# Nanobody design against an HPt domain-containing protein

The target is an HPt domain-containing protein from an Armatimonadota bacterium.

Target sequence: MTEQINRDQNWLNEARSRYIESGSKKISDLEQAIEEVKSDPENKNQKRRLGRLLHNLIGSGASYGFPEISEIARYMAECIKSKSKNEPRLDEETIKNLQRSLNRLRDLFKKLQAQ

Starting nanobody, numbered sequentially rather than by an antibody scheme: QVQLQESGGGLVQAGGSLRLSCAASGNTDSINIMGWYRQAPGKERELVASITFVGRTNYADSVKGRFTISRDNAKNTVYLQMNSLKPEDTAVYYCAADDNAFGSGGRLRREGVGYWGQGTQVTVSS

Co-folded model of the target and the binder:
């Protein structure tokens, strides 16, 4: 590799590391958003906030080279969309799926941070 | 740790159907890929089917079109619907799970399996 290619690779690796380091905040924000949807189910703003967090995670996961993060976030977003056509409220099965998905994301970030 | 419990095995006539279930319990947050291996007498264990947390599936060529794997993430349970059963499908079926949160293209490789069930016997009579 040339020196320019090596510098570009190092910059990308540093950006990826910083992205992974921010994982705890991303998980905390998602956890809070899911809890707010669960505890205030008629408030459409809570579902919209959760949707925005998931949308951002879908984009950033792919952009930084972590497609598994994007895959899980997309799965969660699809769970919300399929239930929102006729109801603002998410059912118990959907909430449980979101919680299990969040736990997978938490574990994934934890493992990536330990590298 | 993770415990895998299979159910649904048994004796069935050729052409019949069975549905296997595998429920995962314990610290399941690290489990992304689940699936089924089978072992006929005198043979090596072979992959039958696998499914990722987000629903991406893989099948052995010998079962494509006859078996369907599915997953209920709310219940941490994976199912194998086995249709058009043949005597060659006779084996002990083992539930298997990968303990790596991010996988290698969604395939359940034998060297990546961290947890095995106890196995359930499937016997297909002619």

All structures and binding changes here are computed predictions, not laboratory measurements.

## CDR contacts along the target helices

Round 1 introduces I31Y+N100W+A101L, and the predicted verdict is destabilizing for binding. Binder Y31 keeps the backbone hydrogen bond to target R104, and W100 spreads over target E68, I72, L108 and K111. However, L101 loses the alanine's packing on target K111. The added bulk brings no net benefit, and the starting design remains the parent.

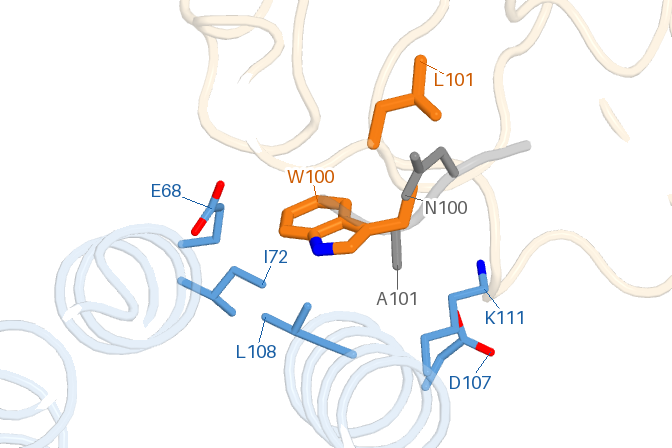
N100W and A101L near target E68, I72, L108 and K111, with old side chains gray, new ones orange and target residues blue. Only one of the repeated predictions is pictured each time, with dashes for its possible hydrogen bonds; only those that persist from model to model count as bonds in the text.

If we introduce F53Y+G103S in round 2, we see tighter predicted binding, and this variant becomes the parent. Binder Y53 still packs against target Y75 and adds hydrogen bonding to target S101, including its backbone. Binder S103 makes no lasting contact, so the tyrosine hydroxyl is the likelier cause, though the edits are not tested separately.

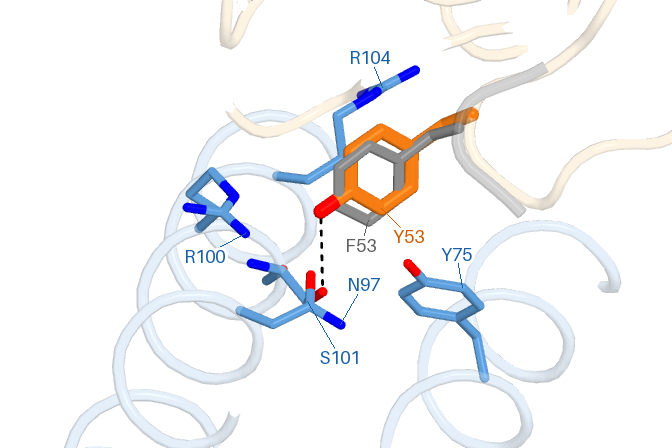
F53Y among target Y75, R100, S101 and R104.

In round 3, the modelled interface for A101V+S103G is likely better than the parent's. The restored glycine forms a backbone hydrogen bond with target E68, which V101 only brushes. Nearby, binder D99 gains a salt bridge to target K111, and binder N100 a hydrogen bond to target D107, suggesting that CDR3 sits better overall. The parent now carries F53Y+A101V.

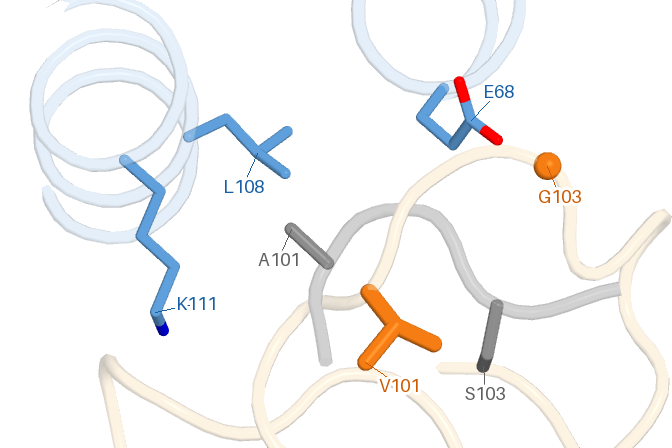
A101V and S103G beside target E68, L108 and K111.

Round 4, I31V+D99E, is predicted to be a wash, so the parent stays. Both positions keep their backbone hydrogen bonds, to target R104 and K111 respectively, and such bonds need no particular side chain. Binder E99 drops the salt bridge to K111 at no evident cost.

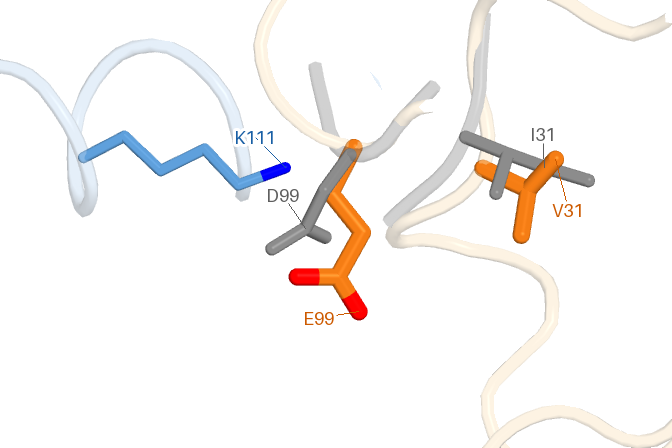
D99E and I31V, shown with target K111.

## Polar contacts around target R104, D107 and E71

For the D29S+N100Y+S104H variant of round 5, predicted binding strength shrinks. Binder S29 lacks the charge to pair with target R104, and Y100 trades the hydrogen bond to target D107 for packing on E68 and I72. Binder H104 finds no steady partner, while G103 loses its bond to target E68. The new packing apparently cannot offset these polar losses.

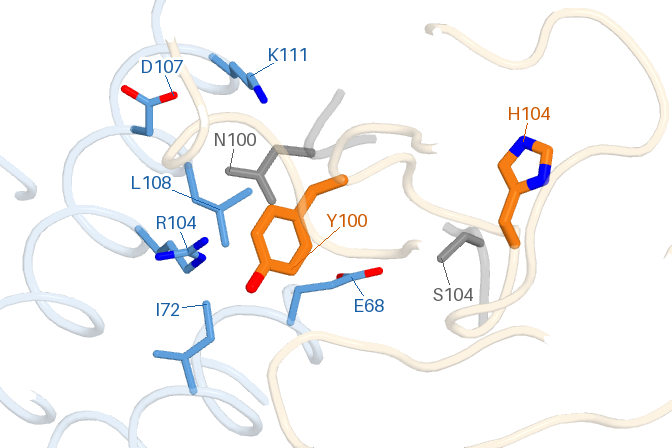
N100Y and S104H near target E68, I72, D107 and L108.

Once D29S+V54T+R56T is introduced in round 6, the modelled interaction weakens. Binder T54 keeps valine's branched shape and adds a hydrogen bond to target E71. However, the salt bridges from binder D29 to target R104 and from binder R56 to target E71 disappear, plausibly outweighing that gain.

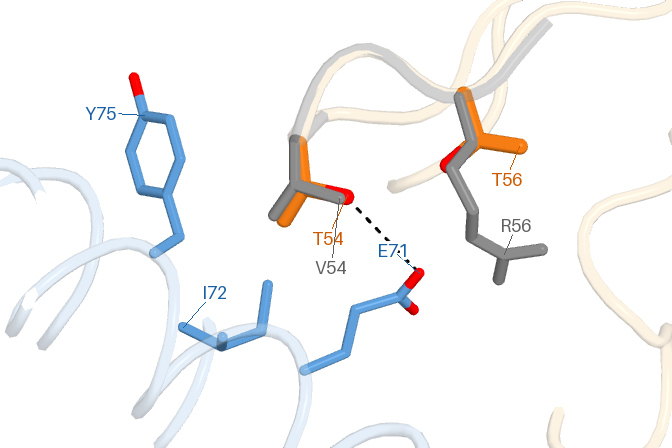
V54T and R56T beside target E71, I72 and Y75.

Round 7 brings D29S+V54F+F102Y, with a predicted verdict of strongly destabilizing. The variant cannot be placed reliably, so its contacts are unknown. In the parent, V54 lies against target E71 and Y75, and F102 against target F66, E68, L108 and L112. Crowding at the first site or a hydroxyl in the largely nonpolar second could compound the loss of D29's charge.

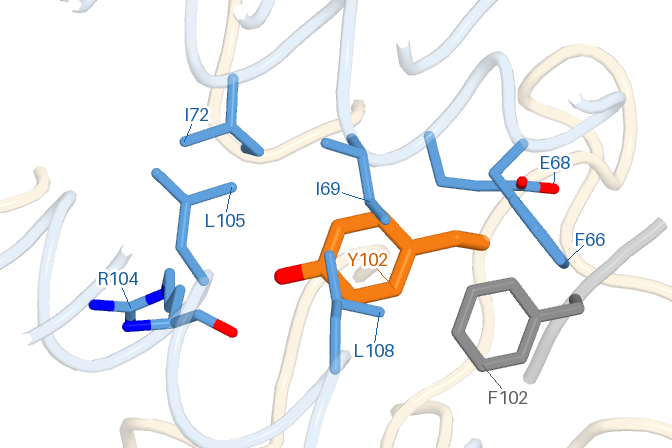
F102Y laid onto the parent's pose, near target F66, E68, I72 and L108.

With D29N+D99I in round 8, we see looser predicted binding. Binder N29 and I99 make backbone hydrogen bonds to target R104 and K111, but neither can form a salt bridge. Binder T28 also loses its bond to R104, and N100 its bond to target D107. Since round 4 tolerates losing the K111 bridge, position 29 is the stronger suspect.

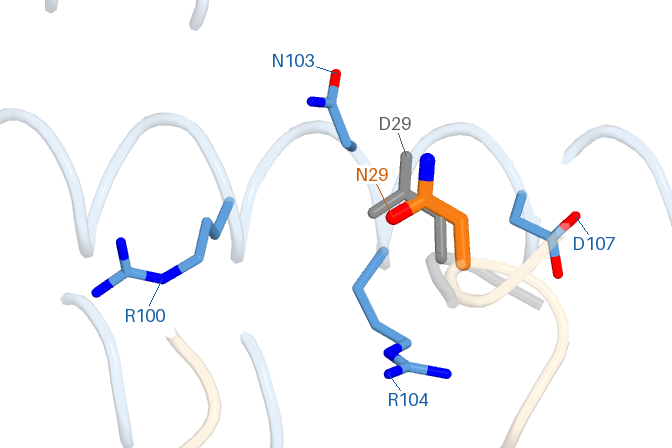
D29N near target R100, N103, R104 and D107.

## The target Y75–S101 patch and neighboring loops

In round 9, the computed interface for Y53I+V54I is likely far worse than the parent's, and no dependable binding mode emerges. The parent's Y53 rests on target Y75, S101 and R104 and hydrogen-bonds to S101. Isoleucine has neither the ring nor the hydroxyl for this, although enlarging V54 may contribute too.

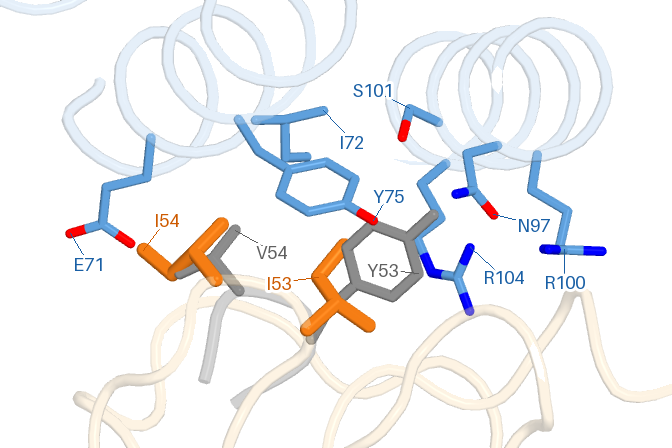
Y53I and V54I among target E71, I72, Y75 and S101.

Round 10, D29E+N100Y+G103S, is a predicted impairment. Binder E29 keeps its charge and touches target N103, yet misses the salt bridge to R104, suggesting that side-chain length matters. Binder Y100 packs on target I72 and R104 instead of bonding to D107. Binder S103 loses the link to target E68, and F102 comes off target L108.

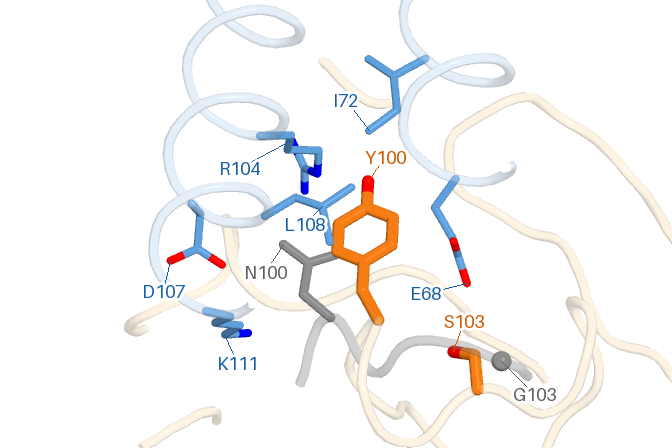
N100Y and G103S near target E68, I72, R104 and D107.

For round 11's D29L+Y53E+D99H variant, expected binding strength shrinks sharply, and the pose is uncertain. The edits remove the aspartates that pair with target R104 and K111. They also put a carboxylate, which is costly to bury, where a ring meets target Y75. Any of these could contribute.

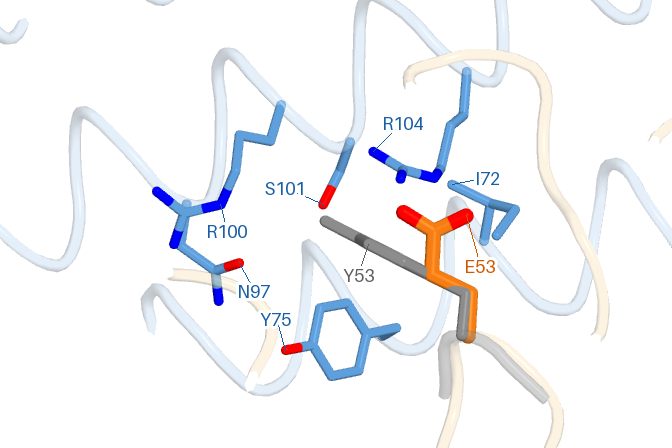
Y53E laid onto the parent's pose, among target Y75, R100, S101 and R104.

Once T28N+Y53I+G103S is introduced in round 12, the predicted interaction weakens greatly, leaving no trustworthy placement. In the parent, T28 and G103 make backbone hydrogen bonds to target R104 and E68. Those may suffer, but the Y53I shared with round 9 points toward loss of the tyrosine.

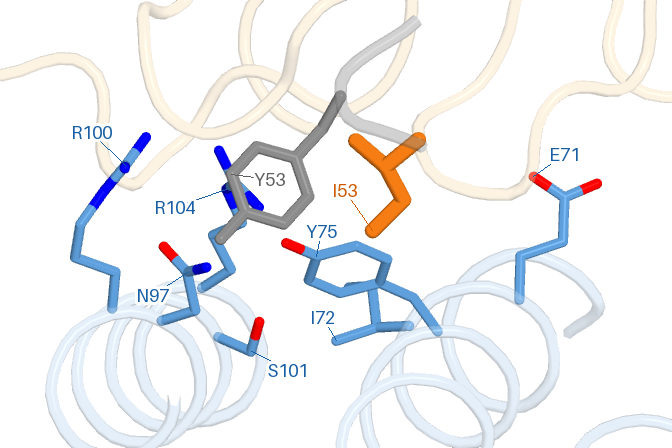
Y53I beside target Y75, S101 and R104.

Round 13 makes I31V+Y53R+N100I, and the predicted verdict is heavily destabilizing, with the contacts unresolved. Binder R53 would bring positive charge near target R100 and R104, while I100 has no side-chain donor for target D107. I31V, tolerated in round 4, is the least likely cause.

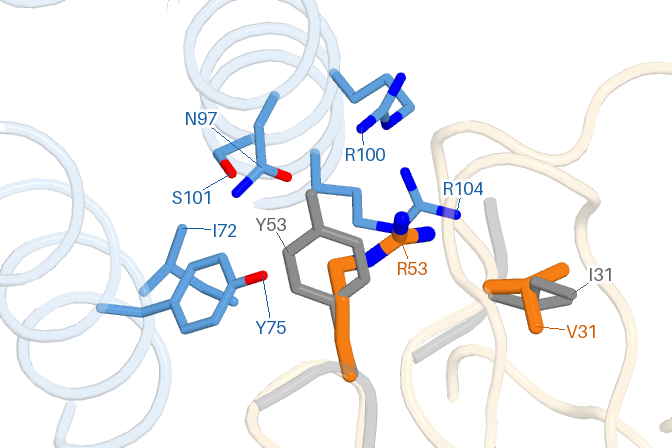
Y53R and I31V laid onto the parent's pose, near target Y75, R100, S101 and R104.

## CDR1 and CDR3 near target E68, L108 and K111

If we introduce I31V+D99Q+V101F in round 14, we see tighter predicted binding. Binder F101 packs on target E68 and L108, where valine only grazes E68. Meanwhile, V31 loses the bond to target R104, Q99 lets go of target K111, and binder N100 loses its hold on target D107, L108 and K111. The new ring is the most plausible source of the gain, though no variant isolates it. All three edits join the parent.

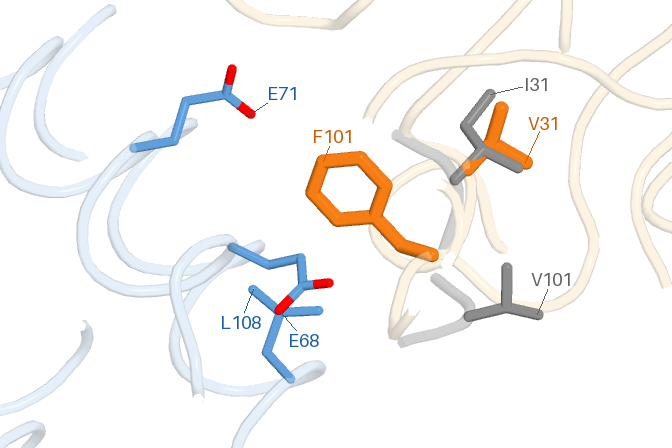
V101F and I31V, shown with target E68, E71 and L108.

In round 15, the modelled interface for S30K+S104N is likely much worse than the new parent's. Binder K30 exchanges a backbone hydrogen bond to target K111 for a salt bridge to D107. Binder N104 loses the serine's faint contact with target E68, and F102 slips off target F66. These modest changes do not fully explain so large a drop.

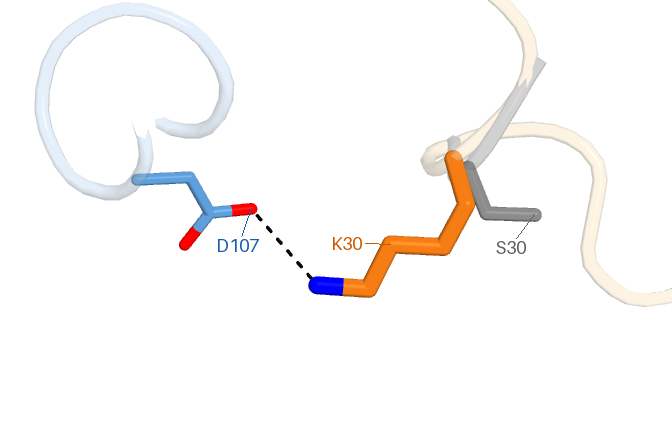
S30K beside target D107, with the old binder laid onto the new pose.

## CDR1 and CDR2 around target R104

Round 16, V31I+Y53F+V54F, is a large predicted impairment. Binder I31 regains its backbone bond to target R104, but F53 loses the hydrogen bonding to target S101, and the bulkier F54 extends to S101 and R104. The pose shifts: binder D29 switches its salt bridge from target R104 to R100, and binder T28 and S30 lose their backbone bonds. Phenylalanine at 54 may be pushing the loops out of position.

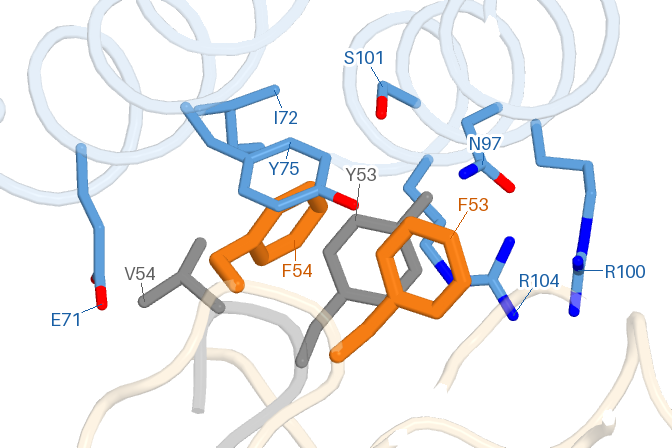
Y53F and V54F among target E71, I72, Y75, S101 and R104.

For the N32E+Y53D+S104A variant of round 17, predicted binding strength falls steeply, and no reliable complex is found. The parent's N32 only skims target R104 and L108, as its S104 does target E68. Replacing the well-packed Y53 with a short, charged aspartate is therefore the likeliest cause.

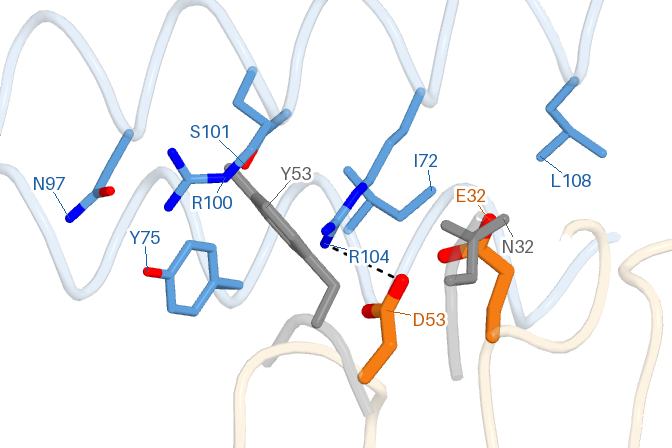
Y53D and N32E near target Y75, S101, R104 and L108.

## The whole interface

The best design comes from round 14. It carries I31V+F53Y+D99Q+A101F relative to the start and is predicted to bind far better.

Final sequence: QVQLQESGGGLVQAGGSLRLSCAASGNTDSVNIMGWYRQAPGKERELVASITYVGRTNYADSVKGRFTISRDNAKNTVYLQMNSLKPEDTAVYYCAADQNFFGSGGRLRREGVGYWGQGTQVTVSS

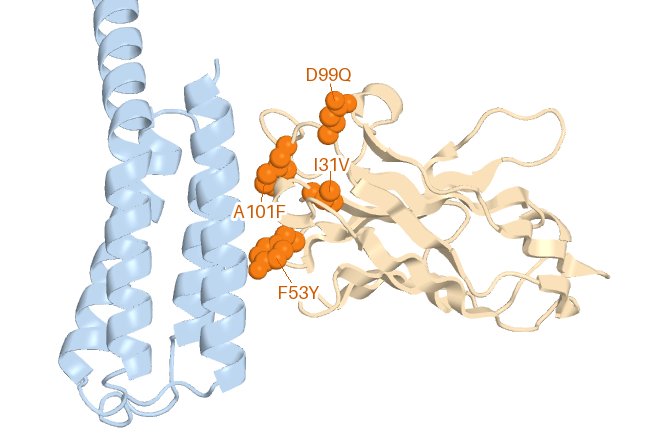
The final complex, with the target pale blue, the binder pale orange and side chains that differ from the start as orange spheres.

The predictions favor aromatic packing at two sites. In CDR2, tyrosine at 53 rests on target Y75 and R104 and hydrogen-bonds to S101, with a compact valine at 54 beside it. In CDR3, phenylalanines at 101 and 102 together cover target F66, E68, L108 and L112, while glycine at 103 allows a backbone bond to E68. Around these sites, binder D29 pairs with target R104, binder R56 pairs with target E71, and the small T28 and S30 supply backbone bonds. Binder positions 31 and 99 appear more forgiving.

The predictions disfavor replacing binder Y53 or D29, putting phenylalanine at 54, or placing bulky or hydrophobic side chains at 100, although all of this evidence comes from combined edits. Extra packing or a new salt bridge generally fails to improve predicted binding when the established contacts of CDR1 and CDR2 are lost along the way.